# A designed minibinder on a Nudix hydrolase domain: a case study in interface chemistry

The target is a Nudix hydrolase domain-containing protein from Gammaproteobacteria. Nudix hydrolases are a widespread family of enzymes, many of which cleave nucleoside diphosphates linked to other groups. The sequence used here may be one domain of a longer protein.

Target sequence: MSNAQAPARQAATVVILRDGPKGLETLIMRKNSRANFLGGFWVFPGGSVEEQDQAESEQQTLKNAAARETLEEAALTINPDELVYISRWITPETAPKRFDTHFFLAPANSSEVIVDGGEIVDSDWVTPTEAISRQEEKDIEMMPPTLVTFHWLQQCASVAEAIQHFQDKEPLTFLPKANFADEQLVMLYPGDAGYESGDPDVAGARHRCLLVDGCWRYVHSS

The binder is a 64-residue helical minibinder.

Starting binder sequence: MKMTDEEVEEFFRKLKKALKVKSSEEAYEKYPGLANFLMDQLIAANGPESTPRLYRILKRVFDE

Co-folded model of the target and the binder:
């Protein structure tokens, strides 16, 4: 009975955007260190799909979950019909606790955030450049999907530009493959020359995150 | 599938080098998110009864 793959729980995450005082900003929130999943990380609002989220389609169910989690965690209301699906991140097949997480963009209706105080203990509105810098300086900790999303948003100057950039594109699906290269933890993504084999040393195109001195670095090159 | 002591030890040895920390206390202080996440994954893989064993190996590798 050595079944290799645990089932992945469905989850929705929403990247809430605003045109703030520092430029394009998004909401990140710090999970309580005692949280059951991703405790101690800074994350976008989100969580697992619940029975109450069910709708006629899987995508609408996910959007309902995103709106519910945003209200619960940050006291912000978003319209599920205005969400733009940008990426899907699936926990590696070898991991025993797995999520299939769907990422959406949403414009903010309000900047006044009230964290729930239990699972979420802090919040901040940050620019993508600021978030990347703070992670590099070890001021905040984030997982690769969050970091990669900030790298994408760094190229956008406004809410409108970010939405326009993503609304006409197919969402990218990531099923990372973990390995070690040169004593660094590496997360390989589709398009990396080593992705199909799981071998980070295959020469060619790169699409990966590396854990360098305790800090994730995202590399995407042809 | 449950990991052997040797497999857990090898994982922690590689992780300690990647994090460039001198102790388990430093790992949790500097990277509380990652440390908690990886331990939770190991417990899920090995069963909750393995928790004392996993922490014992963690301390052996990271603290010595």
């Amino acid at each position: 009975m050595s079944n290799a793959q645990a089932p992945a729980r469905q989850a929705a995450t929403v990247v809430i955007l605003r045109d703030g005082p520092k430029g394009l900003e998004t909401l990140i929130m710090r999970k309580n260190s005692r949280a059951n999943f991703l405790g101690g990380f800074w994350v976008f609002p989100g969580g697992s799909v619940e029975e109450q989220d069910q709708a006629e389609s899987e995508q609408q169910t996910l959007k309902n979950a995103a709106a519910r989690e945003t209200l619960e965690e940050a006291a912000l209301t978003i319209n599920p019909d205005e969400l733009v699906y940008i990426s899907r991140w699936i926990t590696p097949e070898t991991a025993p606790k797995r999520f299939d997480t769907h990422f959406f963009l949403a414009p903010a209706n309000s900047s006044e955030v009230i964290v729930d105080g239990g699972e979420i203990v802090d919040s901040d509105w940050v620019t993508p450049t600021e978030a990347i810098s703070r992670q590099e300086e070890k001021d905040i900790e984030m997982m690769p999907p969050t970091l990669v999303t900030f790298h994408w948003l760094q190229q956008c100057a406004s809410v409108a530009e970010a939405i326009q950039h993503f609304q006409d594109k197919e969402p990218l699906t990531f099923l990372p493959k973990a390995n070690f290269a040169d004593e660094q933890l590496v997360m390989l993504y589709p398009g990396d020359a080593g992705y199909e084999s799981g071998d980070p040393d295959v020469a060619g195109a790169r699409h990966r995150c590396l854990l360098v001195d305790g800090c994730w670095r995202y590399v995407h090159s042809s | 599938m449950k990991m052997t002591d040797e497999e857990v030890e090898e994982f922690f040895r590689k992780l300690k080098k990647a994090l460039k920390v001198k102790s388990s206390e430093e790992a949790y202080e500097k990277y509380p998110g990652l440390a908690n996440f990886l331990m939770d994954q190991l417990i899920a893989a090995n069963g909750p009864e393995s928790t004392p064993r996993l922490y014992r190996i963690l301390k052996r590798v990271f603290d010595e």

The site on the target is mixed in character. In the starting complex, binder helix 1 placed F11 and K14 against target F180, and K17 formed a salt bridge with target E183. In the loop that follows, K20 paired with target D213. Y31, just before helix 3, lay against target K138 and G214, with hydrogen bonds to the K138 side chain and the D213 backbone. Helix 3 supplied the rest: the backbones of G33 and L34 hydrogen-bonded to target E141, L34 also touched target L211, F37 sat among target F37, L38 and M143, and Q41, A44 and A45 lay along target P96, with Q41 also reaching K97.

Both the structures and the verdicts on binding below were computed, the verdicts from a model's confidence in the interface, and nothing was measured in a laboratory. Each round changed the working design, meaning the best one so far.

1. The first round brought M1R + G33A, one mutation in the loop at the start of the chain and one near the start of helix 3. The pair is predicted to bind more tightly than the starting design, and it became the working design. M1 had no lasting contact, while R1 grazed target M1, S2 and N3. At position 33, alanine kept the backbone hydrogen bond to target E141 and added contact with target G40, F41 and E141. The small nonpolar methyl group probably suits this tight spot, but the two mutations were not separated. The gain came despite the loss of two hydrogen bonds, from Y31 to K138 and from Q41 to the K97 backbone.

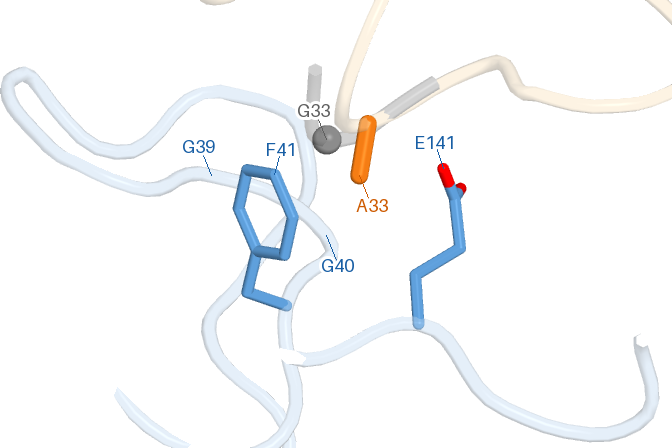
Close-up of G33A with target residues G39, G40, F41 and E141; the old side chain is gray, the new one orange and the target's residues blue. The close-ups each come from a single predicted structure, whose polar contacts are dashed; the text counts only contacts that most of the models share.

2. The next round tested A44E, on the face of helix 3 that lies along target P96. It is predicted to bind about as tightly as the working design, which stayed as it was. Both the alanine and the glutamate rested against P96. The longer, charged side chain therefore kept the existing contact without adding a new one, which fits the flat result.

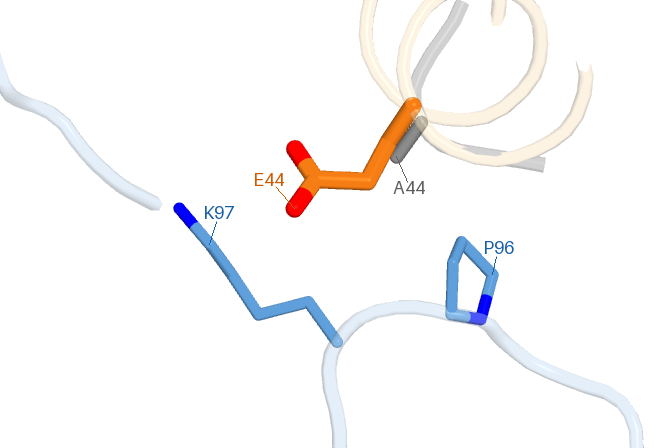
Close-up of A44E with target residues P96 and K97.

3. R1Q returned to the first residue of the binder. Its predicted affinity is essentially unchanged, so R1 was kept. The arginine had only grazed target M1, S2 and N3, and the glutamine made no lasting contact at all. Losing so slight a touch appears to cost little.

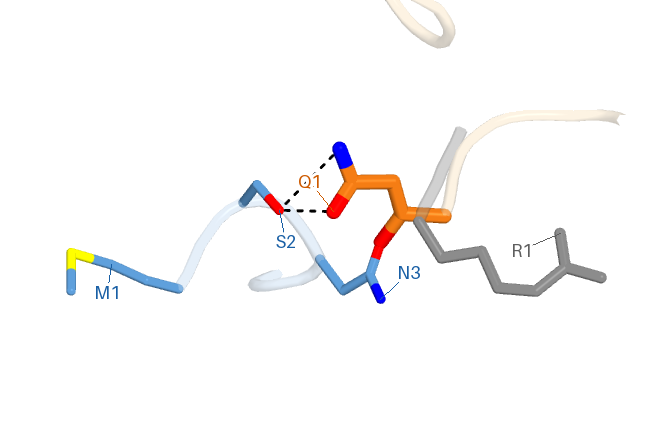
Close-up of R1Q with target residues M1, S2 and N3.

4. A33K replaced the recently introduced alanine on helix 3 with a long, charged side chain. It is predicted to bind far more weakly, and the working design was retained. A33 had touched target G40, F41 and E141 and held E141 through its backbone; K33 had no steady contact, and the whole binder settled in a different pose. The likely reason is size: a lysine is hard to fit where a methyl group sat close to the target. The acidic E141 nearby did not rescue it.

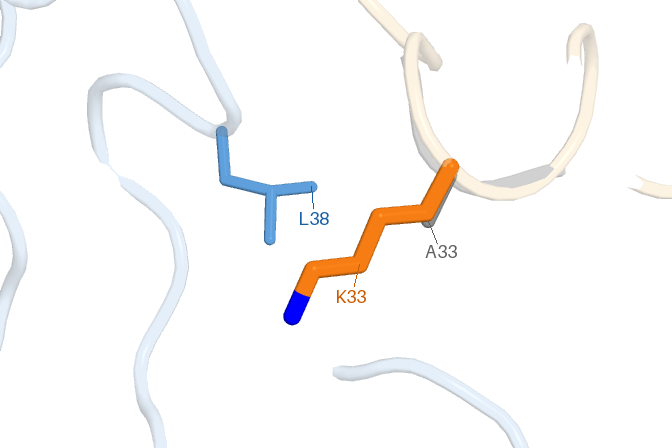
Close-up of A33K, with the old binder laid onto the new pose, and target residue L38.

5. R1H tried a third side chain in place of the arginine at the start of the chain. The mutation is predicted to leave affinity about where it was, and the working design did not change. The histidine brushed only target N3, where arginine had also reached M1 and S2. Together with R1Q, this suggests that the edge of the interface near position 1 is undemanding.

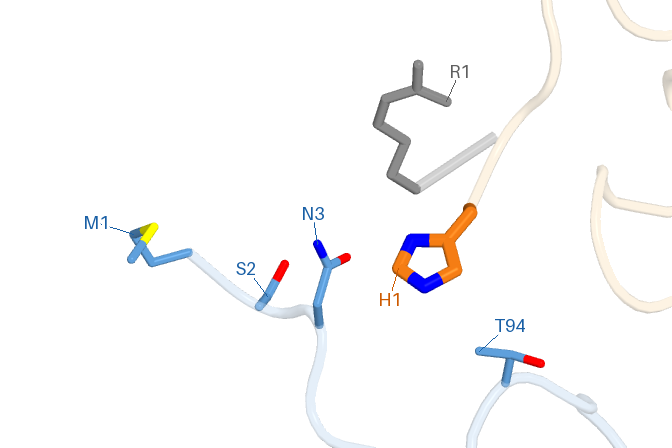
Close-up of R1H with target residues M1, S2, N3 and T94.

6. E49N changed a residue on helix 4. No real difference in binding is predicted, and E49 stayed. Neither the glutamate nor the asparagine had a lasting contact with the target, so removing this negative charge had no visible consequence at the interface.

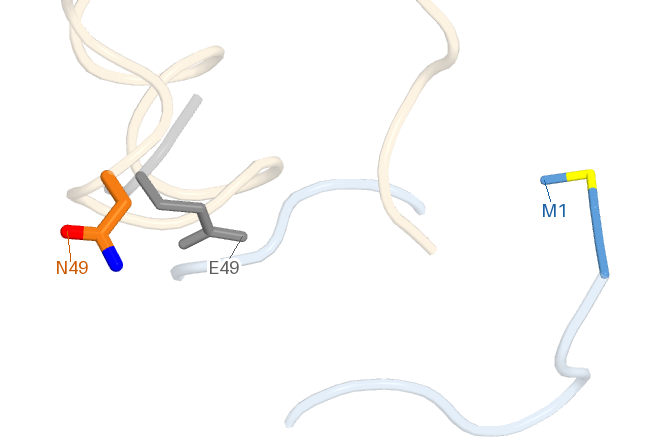
Close-up of E49N with target residue M1.

7. Y31E altered the loop residue just before helix 3. It is expected to reduce affinity severely, and Y31 was kept. The tyrosine had lain against target K138 and G214 and hydrogen-bonded to the backbone of D213. With glutamate the model no longer placed the binder with confidence, so no new contacts can be read. The probable loss is the aromatic ring, whose broad surface a small acidic side chain cannot replace, even with the positively charged K138 close by.

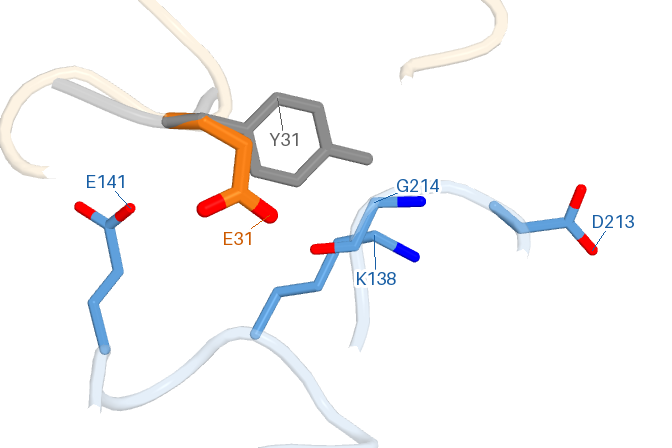
Close-up of Y31E, with the variant laid onto the earlier design's pose, and target residues K138, E141, D213 and G214.

8. A33R + F37T combined two mutations on helix 3. The double mutant is predicted to bind far more weakly, leaving the working design in place. A33 had its close contacts with target G40, F41 and E141, while binder F37 filled a greasy area formed by target F37, L38, F41 and M143. No trustworthy placement came out for the variant. Arginine is long and charged like the lysine that failed at position 33, and threonine is much smaller than phenylalanine, so either change could have done harm. Their shares cannot be told apart.

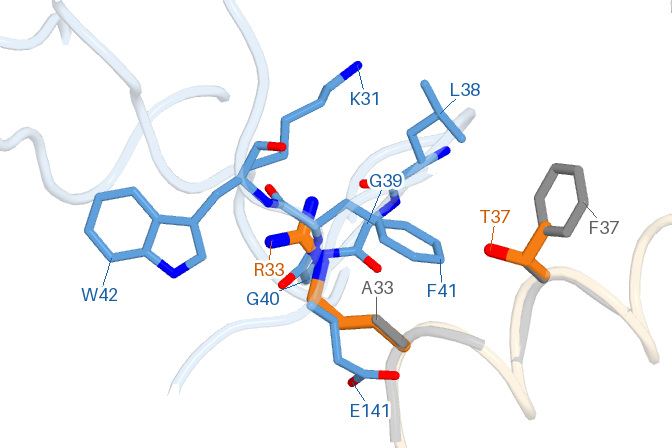
Close-up of A33R + F37T, with the variant laid onto the earlier design's pose, and target residues K31, L38, G39, G40, F41, W42 and E141.

9. Y31R + L34G changed the loop residue and a leucine one turn into helix 3. Predicted binding fell sharply, and neither mutation was carried forward. Y31 had covered K138 and G214 of the target; L34 had touched F41 and L211 and held E141 through its backbone. The variant's position on the target could not be modelled reliably. Arginine would bring positive charge close to K138 and lacks an aromatic ring, while glycine removes the leucine side chain altogether. Both are plausible causes, and the round does not choose between them.

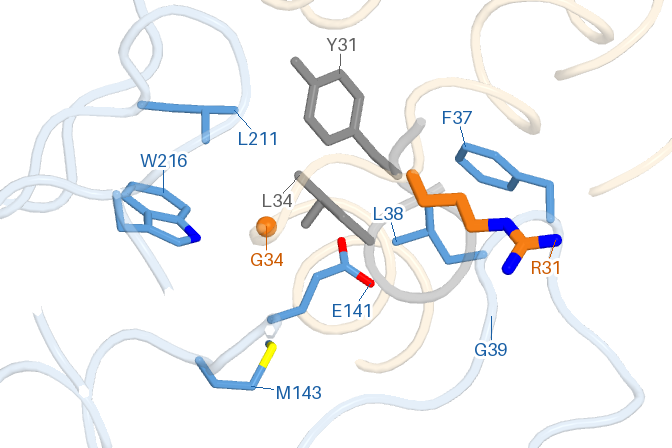
Close-up of Y31R + L34G with target residues F37, L38, G39, E141, M143, L211 and W216.

10. E29R swapped a negative charge for a positive one on helix 2. The mutation is predicted to bind more tightly, and R29 entered the working design. Neither side chain had a steady contact with the target, and no other contact changed. The interface therefore offers no explanation for the improvement, and it would be guesswork to supply one.

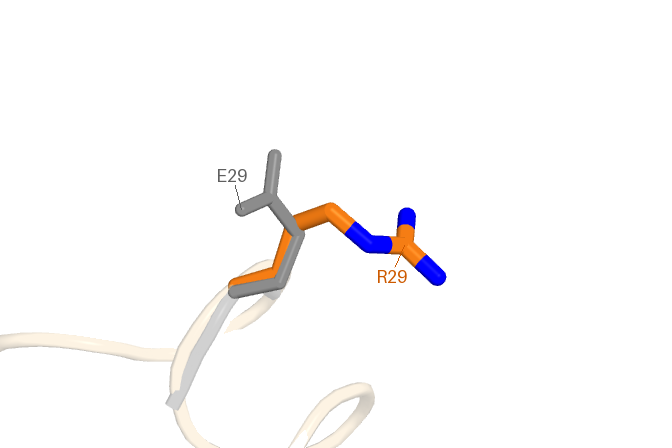
Close-up of E29R, with no target residue near enough to be drawn.

11. K17A + Y31F paired a mutation on helix 1 with one in the loop before helix 3. Together they are predicted to enhance affinity, and both were carried forward. K17 had formed a salt bridge with target E183; A17 gave that up but still rested against the same residue. F31 kept the tyrosine's contact with target K138 and G214 while losing the hydrogen bond to the D213 backbone. A new backbone-to-backbone hydrogen bond appeared between A18 and target G214. One reading is that the aromatic surface at position 31 matters more than its hydroxyl group, but the contribution of each mutation remains unknown.

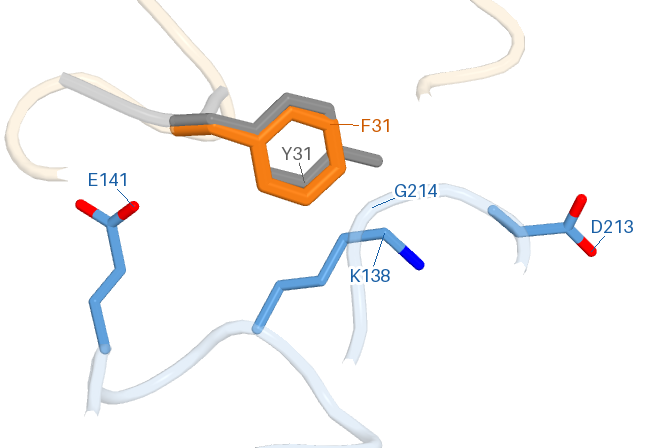
Close-up of Y31F with target residues K138, E141, D213 and G214.

12. F11L + P32H touched helix 1 and the first residue of helix 3. The pair is predicted to bind much more weakly, so F11 and P32 remained. F11 had rested on target F180; L11 still did, and also met E183. P32 had only skimmed E141, whereas H32 contacted target S33 and G39 and hydrogen-bonded to the S33 backbone. These contacts belong to a shifted pose, so they do not amount to a gain at the original site. Neither mutation can be singled out.

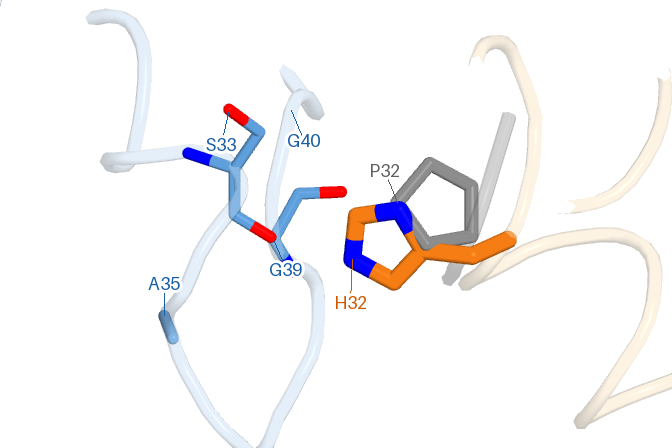
Close-up of P32H, with the old binder laid onto the new pose, and target residues S33, A35, G39 and G40.

13. L34Q tested the helix 3 leucine on its own. It is expected to weaken binding greatly, and L34 was retained. The glutamine kept the backbone hydrogen bond to target E141 and the contact with F41, but lost L211. The change from a nonpolar to a polar side chain beside these greasy residues is the likely cause. The surviving backbone bond was evidently not enough.

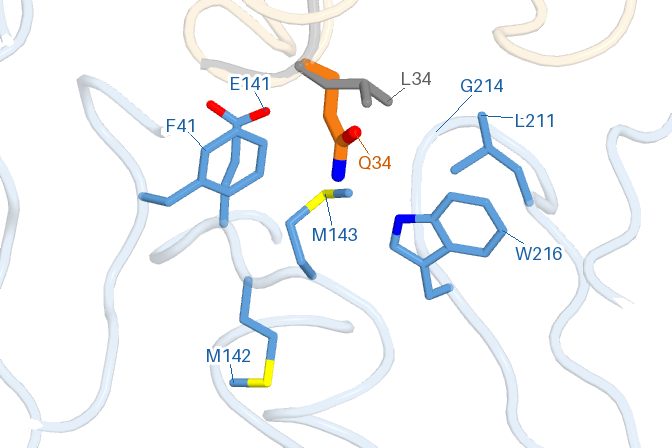
Close-up of L34Q with target residues F41, E141, M142, M143, L211, G214 and W216.

14. L19Y + F31Y enlarged a helix 1 residue and restored the tyrosine at position 31. This combination is predicted to bind far more weakly, and the working design stood. L19 had lightly touched target L211, D213 and G214; Y19 pressed on G214 and hydrogen-bonded to its backbone. F31 had covered K138 and G214, but Y31 now met E141 instead, in an altered pose. Tyrosine had served at position 31 in earlier working designs, so the bulkier residue at 19 is a natural suspect, though the round does not prove it.

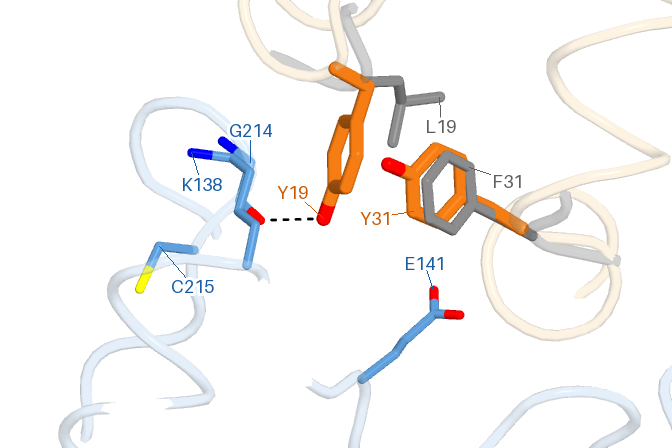
Close-up of L19Y + F31Y, with the old binder laid onto the new pose, and target residues K138, E141, G214 and C215.

15. L19A + L34E shortened the same helix 1 leucine and put an acid at position 34. A large loss of affinity is predicted, and both leucines stayed. L19 had made only light contact, whereas L34 had touched F41 and L211 and bonded to E141 through its backbone. The variant had no dependable placement on the target. A negative charge near target F41 and the acidic E141 is a likely problem, in keeping with the failure of glutamine there, but the effect of L19A is not isolated.

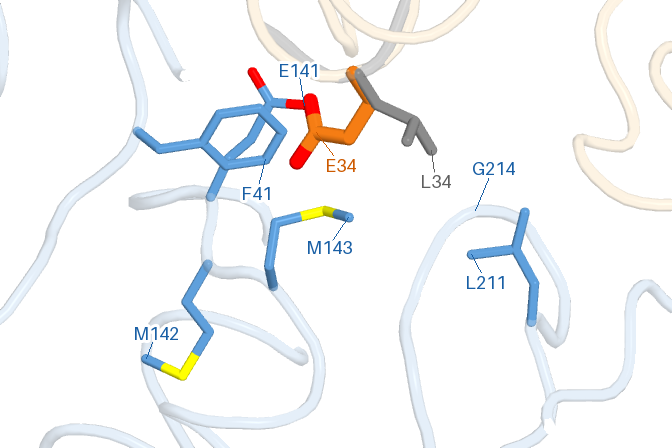
Close-up of L34E, with the variant laid onto the earlier design's pose, and target residues F41, E141, M142, M143, L211 and G214.

16. L38F placed an aromatic residue on helix 3, next to F37. It is predicted to bind more tightly, and F38 joined the working design. The leucine had no steady contact, while the phenylalanine lay against target L185 and L211. Its larger nonpolar side chain probably suits those two leucines. Elsewhere, A18 gained contact with target Q184, and L34 gave up its contact with L211, which F38 now covered.

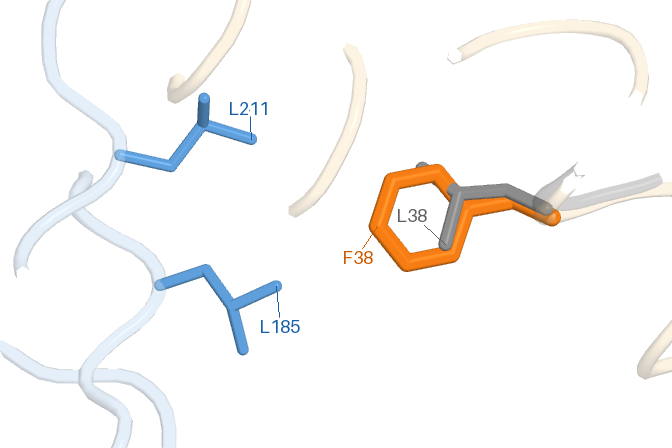
Close-up of L38F with target residues L185 and L211.

17. K20H + L34Y changed the loop after helix 1 and, once more, the leucine of helix 3. The pair is predicted to bind more weakly, by a plain margin, and was not adopted. H20 still rested on target D213, as K20 had. Y34 kept the backbone bond to E141 and gained much: contact with E141 and W216 and hydrogen bonds to Q135 and the M142 backbone. The contacts do not explain the loss; they show only that a longer list of interactions need not mean a better predicted binder.

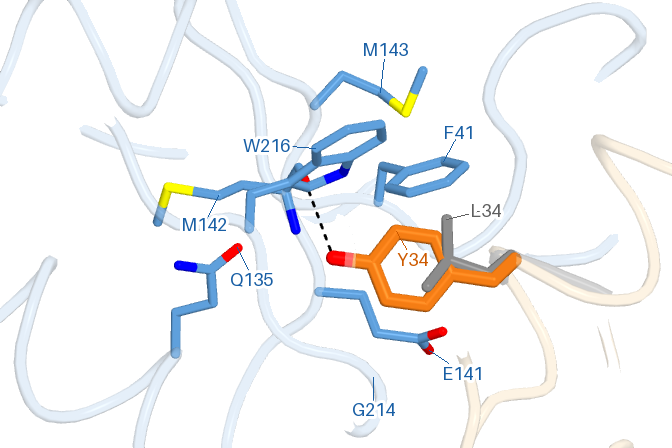
Close-up of L34Y with target residues F41, Q135, E141, M142, M143, G214 and W216.

The best design overall was therefore the one reached with L38F. It differs from the start by M1R, K17A, E29R, Y31F, G33A and L38F, and its predicted binding is far stronger than the starting design's.

Final binder sequence: RKMTDEEVEEFFRKLKAALKVKSSEEAYRKFPALANFFMDQLIAANGPESTPRLYRILKRVFDE

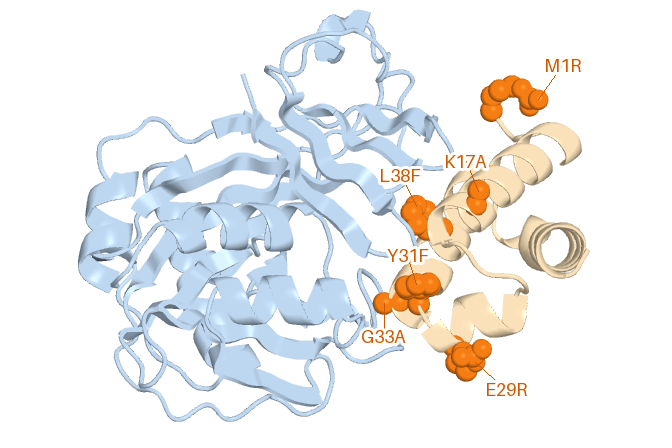
The whole final complex, with the target in pale blue, the binder in pale orange and the side chains that differ from the start as orange spheres.

What this target wants from a binder, as far as the predictions go, is mostly a close nonpolar fit from helix 3 and the residue just before it. Position 31 favors an aromatic side chain against target K138 and G214. Tyrosine and phenylalanine both appeared in working designs, glutamate alone was strongly disfavored, and arginine failed in company with L34G. Position 33 favors something very small beside target G40, F41 and E141: alanine was part of an improvement, lysine alone was heavily penalized, and arginine failed alongside F37T.

Position 34 favors leucine near target F41. Glutamine failed by itself, and glycine, glutamate and tyrosine failed in combinations, so polar, charged, missing or bulkier side chains are all poor bets there. Position 38 favors phenylalanine, which reaches target L185 and L211. Phenylalanine at 37, among target L38, F41 and M143, and at 11, on target F180, seems worth keeping, although each was changed only together with another residue. The same caution applies to L19, P32 and K20.

Charge pairs look less essential than they might seem, since the salt bridge from K17 to target E183 disappeared in a round that improved the prediction. Positions 1, 44 and 49 tolerated the single changes tried in the working design, with little to gain or lose. Arginine at 29 is favored over glutamate for reasons the contacts do not show. Above all, the predictions favor protecting the snug, greasy contacts of helix 3, and advise against long or charged side chains where the binder sits closest to the target.